# Nanobody edits against a Salmonella DUF4430 protein

The target is the DUF4430 domain-containing protein of Salmonella enterica.

Target sequence: MKRATVIVLIFLFIGKCNGTQFNDIYKVCNIEHINNIEIIYYPVYINTYTAMSDKELQLRYIYKLEIINIRESPEYGEILKMLNIKYVNGNKKSDIRWGVRISSEDNKFCQLYFDGFGKYGKINDTNVSFEKNNIIEWVRKKAPLFVEYDNLLSG

Starting nanobody binder, numbered sequentially along its chain: DVQLVESGGGLVQPGGSLRLSCAASGFTFSDYTMGWFRQAPGKEREFIGGIGPGGHIRYYAVSVKGRFTISRDNSKNTLYLQMNSLRPEDTAVYYCAAGYSRLSGREERYTYWGQGTLVTVSS

Predicted starting complex, target first:
């Protein structure tokens, strides 16, 4: 009885420790040396006939937002929290609406793409599913990227 | 009295460059989001882009993609628009505007407006 109780506790502990595996963008995007971010998007309220690709987004985006000299910004800490992005590798065709280019001091960049809900997309040409992605929420608080939304829906 | 005064407009050839300035007075410039708008003959006024109070967050409409740069110098209470690779369709009266809080492309969010400066792009 005492040995069986110990075995059960060990399995439960091991199971919880090995349950979920997520990657983050800290290393792959060189976040500790971040300099600039460029964000492009195509609003989800504009219906398309077919899913938009990352290449189509680059040609057709409606607005671009830039964050420059990030390490000198009073919002640096908030920006680092926004970039606390978790993902798993995985393939799924998605309707790409957001592009995020993260540039570092050493002239390297990291390119993210994702759908209108921040769930599915790419990091540096690798298909991913995002488990945590706060970029859309941050942009909605900081920039009026949805002004064209009101103009397109007037009626 | 709040004033926004644009300057630097003029006649320029296609492919040329101009730098517009907007001198601000009568309010705490560094607390305000600033925007640039333009109005071409016979058209509605169009948002070009904006810049946050600290100058770190910039926002551009697609019509000026990669050709225009917005900047500000809070020590001089001045907003700038650097226009490069100018085209005839950039011909317009250019307005600066000041508003509170977050960046917006909506005219209703801007409280103070300049009188405008004319930019003509013609061969």
């Amino acid at each position: 009885m005492k040995r069986a109780t110990v075995i059960v506790l060990i399995f439960l502990f091991i199971g919880k420790c090995n349950g979920t595996q997520f990657n983050d963008i800290y290393k792959v995007c060189n976040i500790e040396h971040i300099n600039n971010i460029e964000i492009i998007y195509y609003p989800v309220y504009i219906n398309t006939y077919t899913a938009m690709s990352d290449k189509e987004l680059q040609l057709r985006y409606i607005y671009k937002l830039e964050i420059i000299n990030i390490r000198e910004s009073p919002e640096y800490g908030e920006i680092l929290k926004m970039l606390n992005i978790k993902y798993v590798n995985g393939n799924k065709k998605s309707d790409i609406r957001w592009g995020v280019r993260i540039s570092s001091e050493d002239n390297k960049f990291c390119q993210l793409y994702f759908d209108g809900f921040g769930k599915y997309g790419k990091i540096n040409d690798t298909n991913v599913s995002f488990e945590k992605n706060n970029i859309i929420e941050w942009v909605r608080k900081k920039a009026p990227l949805f002004v064209e939304y009101d103009n397109l829906l007037s009626g | 009295d709040v004033q926004l005064v644009e300057s630097g407009g003029g006649l320029v050839q296609p492919g040329g460059s101009l730098r517009l300035s907007c001198a601000a007075s009568g309010f705490t410039f560094s607390d305000y989001t600033m925007g640039w708008f333009r109005q071409a003959p016979g058209k509605e006024r169009e948002f070009i882009g904006g810049i946050g109070p600290g100058g770190h967050i910039r926002y551009y409409a697609v019509s000026v993609k990669g050709r225009f740069t917005i900047s500000r110098d809070n020590s001089k209470n001045t907003l700038y628009l650097q226009m490069n690779s100018l085209r005839p369709e950039d011909t317009a009266v250019y307005y600066c505007a000041a508003g509170y809080s977050r960046l917006s492309g909506r005219e209703e969010r801007y409280t103070y407006w300049g009188q405008g400066t004319l930019v003509t792009v013609s061969s």

All structures and binding effects described here are computed predictions, and none has been measured.

## CDR2 and CDR3 around target Tyr63, Leu65 and Leu145

What does p.Tyr59Ile, in the binder's CDR2, do to the starting design?

Predicted affinity increases, and this mutant becomes the running best. Ile59 keeps the tyrosine's contacts with target Tyr63 and Leu145 and adds Phe146, while binder Arg102 now meets target Pro144. A compact aliphatic side chain probably fits this hydrophobic patch better than an aromatic ring.

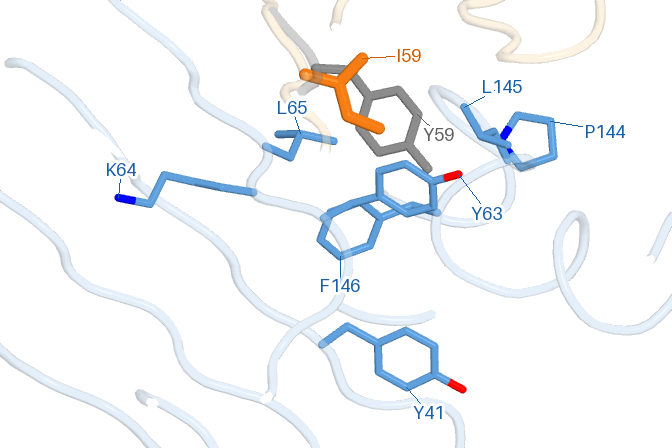
Close-up of p.Tyr59Ile, with the old side chain gray, the new one orange, and target residues including Tyr63, Leu145 and Phe146 blue. Here and below, any dashes link polar atoms that lie close in one sampled model; some don't hold up in repeat predictions, and the text doesn't count them.

How does the binder fare with p.Ile57His in CDR2 and p.Arg106Trp in CDR3?

It ranks lower than the running best, so neither edit stays. Ile57 lies against target Leu65 and Trp138, whereas His57 touches Ile67 and hydrogen-bonds to Glu75. Trp106 retains target Tyr149 and adds Leu145. The lost hydrophobic packing may outweigh these gains, though either edit could be responsible.

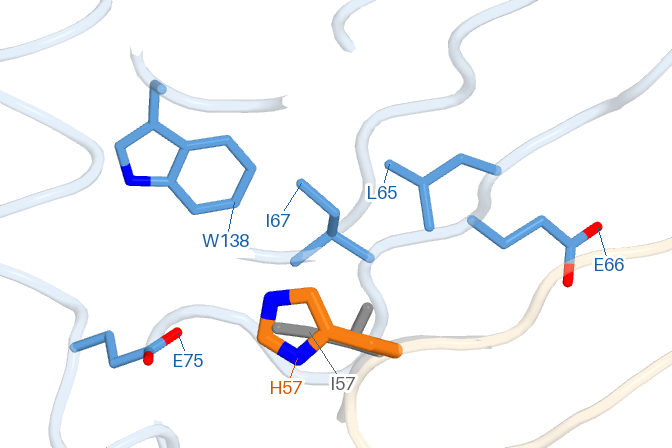
The p.Ile57His edit beside target Leu65, Ile67, Glu75 and Trp138.

What follows when p.Ile59Tyr is paired with p.Arg106Ala?

The pair is predicted to diminish binding and is dropped. The restored tyrosine touches target Phe146 but neither Tyr63 nor Leu145, and Ala106 exchanges target Tyr149 for a glancing contact with Asp150. Binder His56 and Val62 lose hydrogen bonds to the target backbone, and binder Ala61 leaves target Tyr63, so the disturbance extends beyond the edited sites.

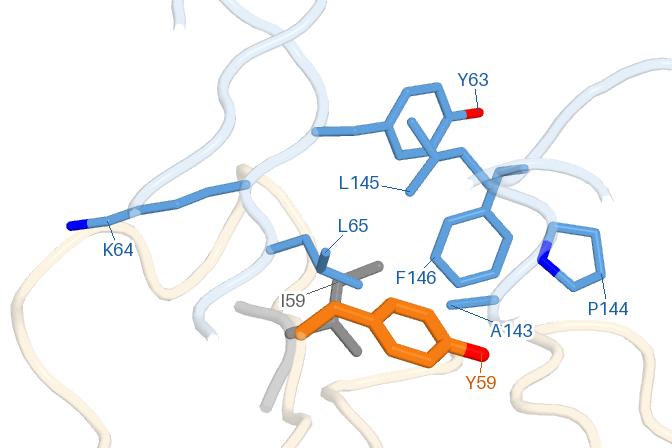
The p.Ile59Tyr edit with target Tyr63, Leu145 and Phe146.

How does p.Ile59Trp alone compare with the running best?

This mutant is a poorer predicted binder, and Ile59 stays. Tryptophan reaches target Tyr63 and Leu145 but misses Phe146, and binder Ala61 again leaves target Tyr63. Hydrophobicity alone seems insufficient here, perhaps because a broad, rigid ring cannot settle as isoleucine does.

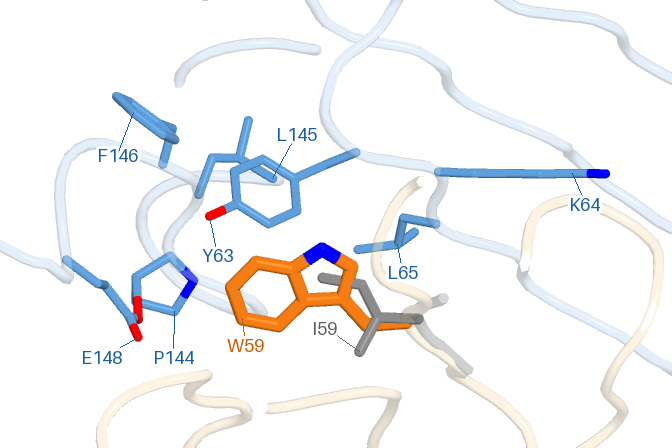
The p.Ile59Trp edit among target Tyr63, Leu65, Leu145 and Phe146.

## Around target Glu66, Glu75 and Glu148

What is the effect of combining p.Gly54Ser and p.Arg58Leu in CDR2?

Together they are predicted to boost binding, and both join the running best. Where glycine has no stable contact, Ser54 rests against target Pro74 and hydrogen-bonds to Glu75. Leu58 gives up arginine's salt bridge to target Glu66 but keeps the backbone hydrogen bond to it and the packing against Ile68.

Binder Ile57 also shifts from target Leu65 to Glu75, and binder Arg106 gains a salt bridge to target Glu148. Serine's hydroxyl suits a carboxylate partner and plausibly helps, but neither edit is tested alone.

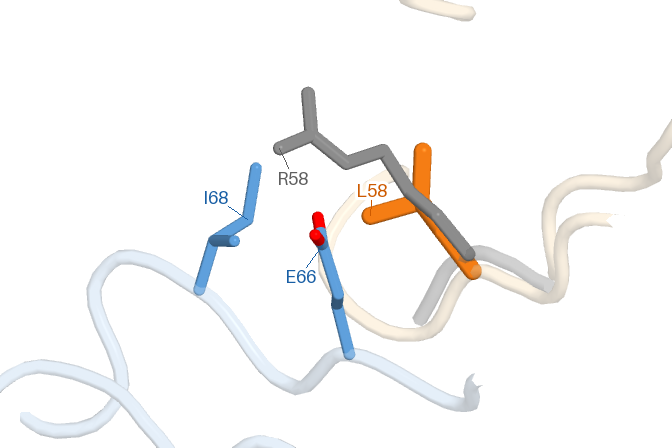
The p.Arg58Leu edit next to target Glu66 and Ile68.

What happens with p.Arg109Tyr in CDR3?

The edit is predicted to be tolerated, ranking about level with the running best, and is not adopted. Tyr109 packs against target Leu145 in place of arginine's salt bridge to Glu148, and binder Arg106 loses its own bridge to that glutamate. Either the new packing compensates or these charge pairs contribute little.

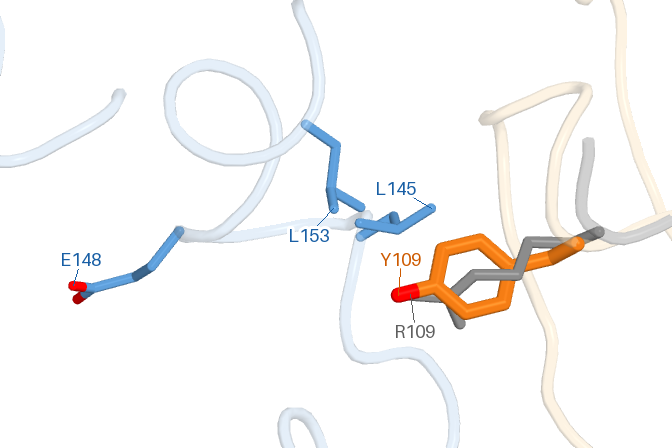
The p.Arg109Tyr edit with target Leu145, Glu148 and Leu153.

Where does a mutant carrying p.Ser54Gly and p.Arg106Gly rank?

It ranks lower, leaving the running best unchanged. Neither glycine holds a lasting contact, so the links to target Pro74, Glu75 and Glu148 disappear. Binder Ile57 returns from target Glu75 to Leu65, and binder Leu103 leaves target Ala143. The cost cannot be assigned to one edit.

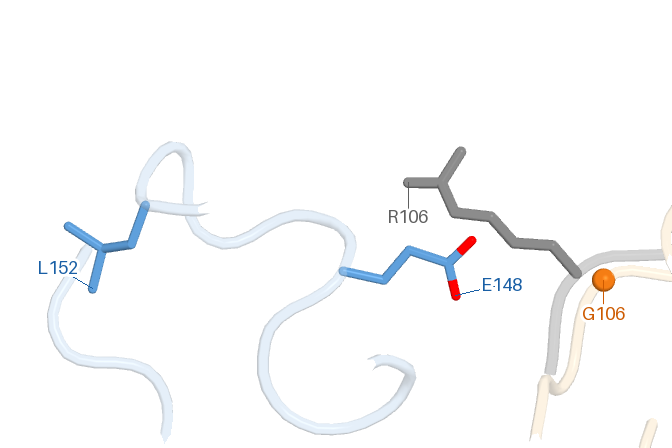
The p.Arg106Gly edit near target Glu148 and Leu152.

And if p.Ser54Gly comes with p.Arg106Pro?

Predicted affinity decreases, and both edits are discarded. Neither new residue engages the target consistently. Binder Ile57 again moves from target Glu75 to Leu65, while binder Ile59 and Ala61 lose target Tyr63. Removing the serine may be a shared cause, although both mutants also remove Arg106.

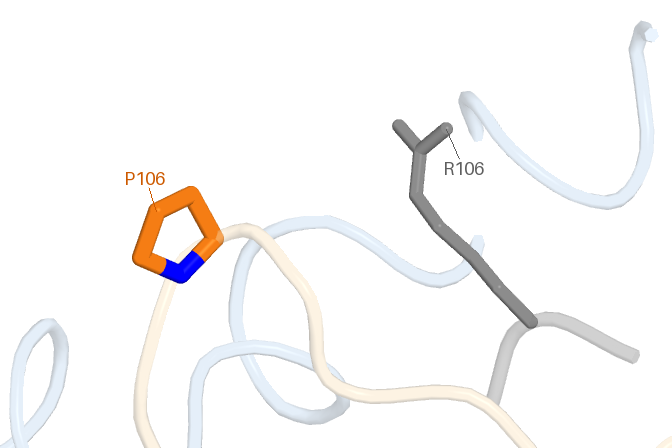
The p.Arg106Pro edit, with the old binder laid onto the new pose and no target residue near enough to draw.

## The CDR loops near target Leu145, Pro74 and Ile68

What do the adjacent CDR3 edits p.Gly105Pro and p.Arg106Gly do?

They are predicted to be advantageous, and the running best now carries both. Gly105 only grazes target Leu145, whereas Pro105 packs against it and Tyr63. Gly106 forfeits the salt bridge to target Glu148 and merely brushes Val147, while binder Arg102 gains target Lys141.

Proline's ring may add nonpolar surface and stiffen the loop, with the flexible glycine accommodating it, but their separate contributions are unresolved here.

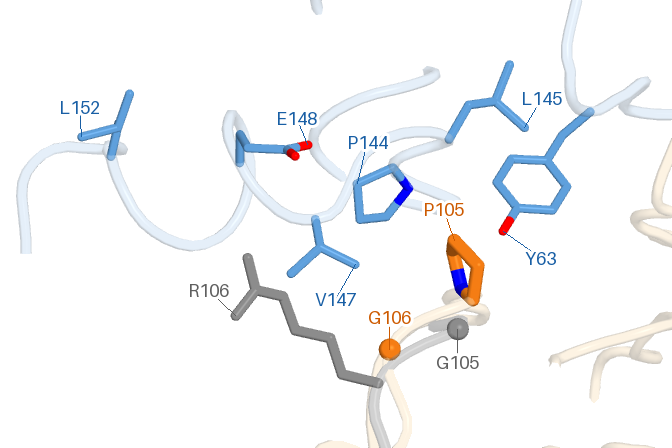
The p.Gly105Pro and p.Arg106Gly edits with target Tyr63, Leu145, Val147 and Glu148.

How do p.Ser54Val in CDR2 and p.Ser104Ile in CDR3 affect the design?

Predicted affinity decreases sharply, so both serines stay. Val54 still touches target Pro74 but has no hydroxyl to offer Glu75. Ile104 trades faint contacts with target Pro144, Val147 and Asp150 for one with Leu145. Binder Ile57 and Leu103 also lose target Glu75 and Ala143, respectively. The missing hydrogen bond, extra bulk in CDR3, or both could explain the drop.

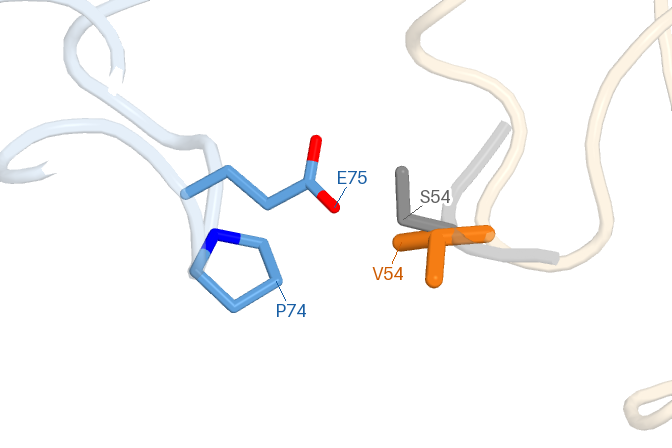
The p.Ser54Val edit beside target Pro74 and Glu75.

What comes of exchanging one isomer for another with p.Leu58Ile?

Predicted affinity is essentially unchanged, and the running best keeps Leu58. Both residues make the backbone hydrogen bond to target Glu66 and lie against Ile68, suggesting that side-chain branching matters little here.

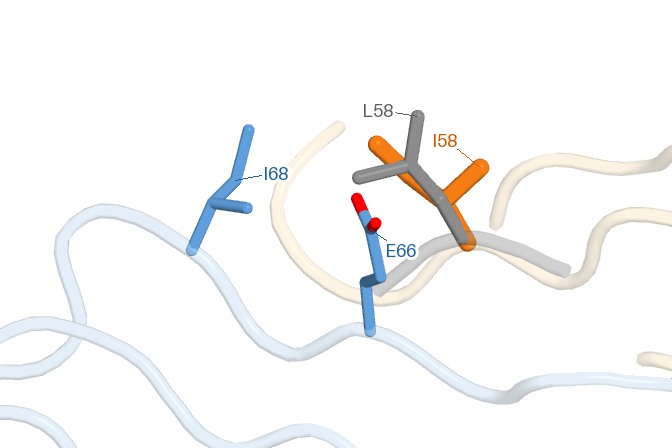
The p.Leu58Ile edit alongside target Glu66 and Ile68.

What is the result of p.Ser54Glu together with p.Pro105Val?

The mutant is a poorer predicted binder and is set aside. Glu54 keeps target Pro74 but loses the hydrogen bond to Glu75, whose like charge may repel it. Val105 holds target Tyr63 without Leu145. Among other shifts, binder Ile59 exchanges target Leu145 for Leu65 and Phe146, and binder Arg102 loses target Lys141. Either site could account for the decline.

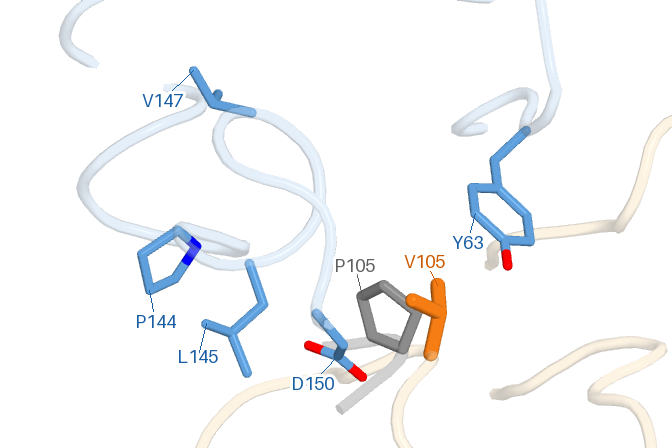
The p.Pro105Val edit with target Tyr63, Pro144 and Leu145.

How does p.Pro105Gln fare on its own?

It is predicted to be damaging, so Pro105 remains. Glutamine touches the same target residues, Tyr63 and Leu145, and binder Ile59 even gains target Leu65. The contacts therefore do not explain the result. Proline's advantage may lie in restraining the backbone.

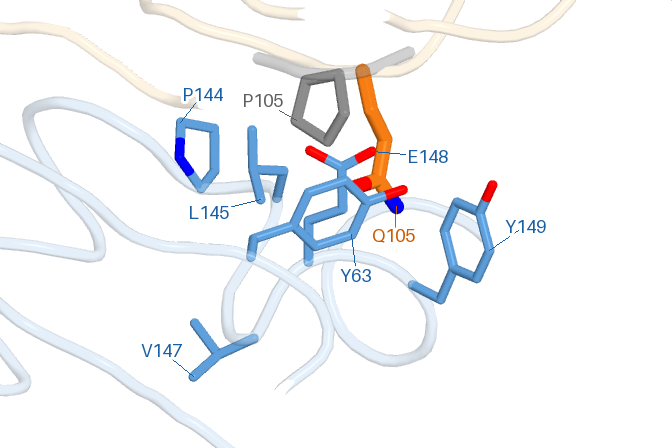
The p.Pro105Gln edit amid target Tyr63, Pro144, Leu145 and Val147.

What happens when p.Leu58Arg and p.Ile59Tyr restore two starting residues?

The mutant ranks far lower and is not kept. Arg58 recovers its salt bridge to target Glu66, but Tyr59 lacks isoleucine's contact with Ala143. In the binder framework, Phe47 and Ala61 lose target Tyr63, and Lys65 replaces Val62 against target Tyr61. An aromatic residue at binder position 59 may again unsettle nearby packing, and the regained salt bridge does not rescue the pair.

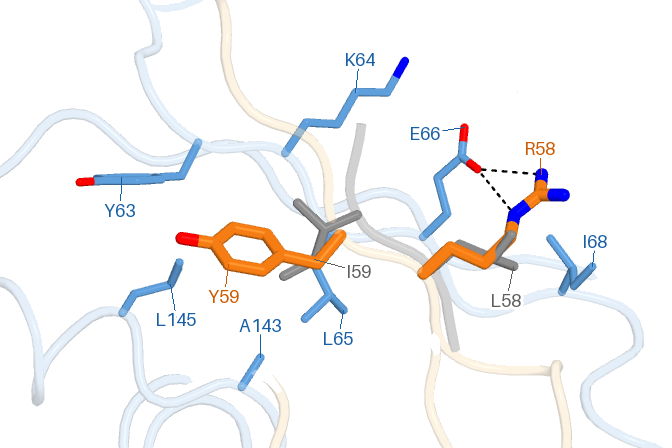
The p.Leu58Arg and p.Ile59Tyr edits with target Tyr63, Glu66, Ile68, Ala143 and Leu145.

Where does p.Ser54His combined with p.Ser104Ile leave the binder?

It is a much poorer predicted binder, and the running best stands. His54 touches target Pro74 without hydrogen-bonding to Glu75, which binder Ile57 also leaves. Ile104 packs against target Leu145, but binder Ile59 loses that residue and binder Arg102 loses target Lys141. Both mutants containing Ile104 fall steeply, yet both also replace Ser54, so the blame remains uncertain.

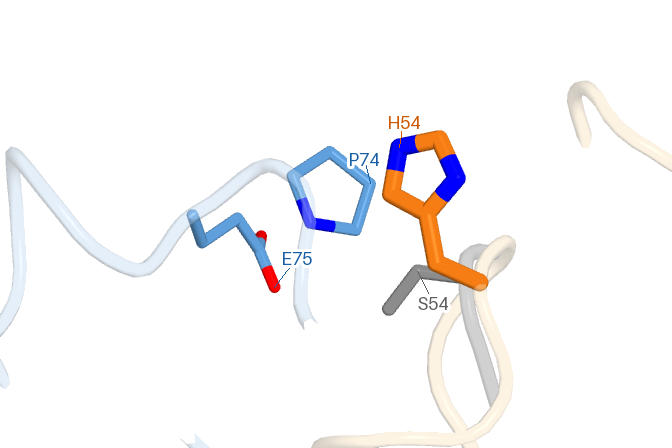
The p.Ser54His edit next to target Pro74 and Glu75.

## The whole interface

The best design overall carries p.Gly54Ser, p.Arg58Leu, p.Tyr59Ile, p.Gly105Pro and p.Arg106Gly. It ranks far higher than the start, and its interface is predicted with confidence.

Final sequence: DVQLVESGGGLVQPGGSLRLSCAASGFTFSDYTMGWFRQAPGKEREFIGGIGPSGHILIYAVSVKGRFTISRDNSKNTLYLQMNSLRPEDTAVYYCAAGYSRLSPGEERYTYWGQGTLVTVSS

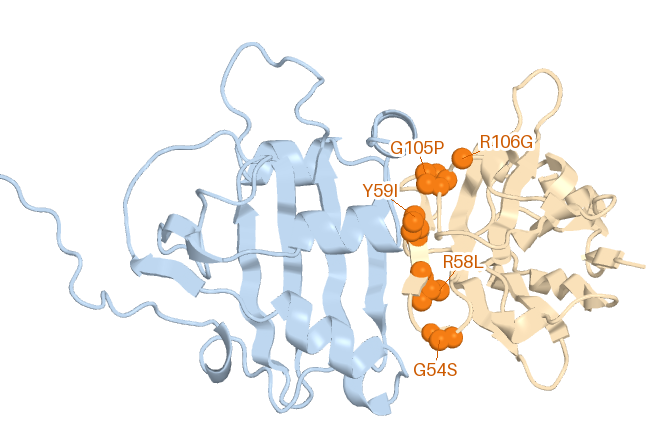
The final complex, with the target pale blue, the binder pale orange, and side chains that differ from the start as orange spheres.

The predictions favor a binder that runs along the target's strand and its flanking loop, with binder His56, Leu58, Tyr60 and Val62 making backbone hydrogen bonds to target Ile68, Glu66, Lys64 and Ile62, respectively. In CDR3, Leu103 bonds to the backbone of target Lys142, while Arg102 and Arg109 form salt bridges with target Asp150.

At the hydrophobic patch of target Tyr63 and Leu145, they favor compact nonpolar binder residues: isoleucine at 59 and proline at 105, here followed by glycine. Leucine and isoleucine serve about equally at binder position 58. Paired edits also point, less certainly, to a small hydrogen-bond donor at 54 facing target Glu75, and to keeping binder Ile57 and Ser104.

The predictions argue against tyrosine or tryptophan at binder position 59, against glutamine and possibly valine at 105, and against sacrificing close packing for an extra salt bridge.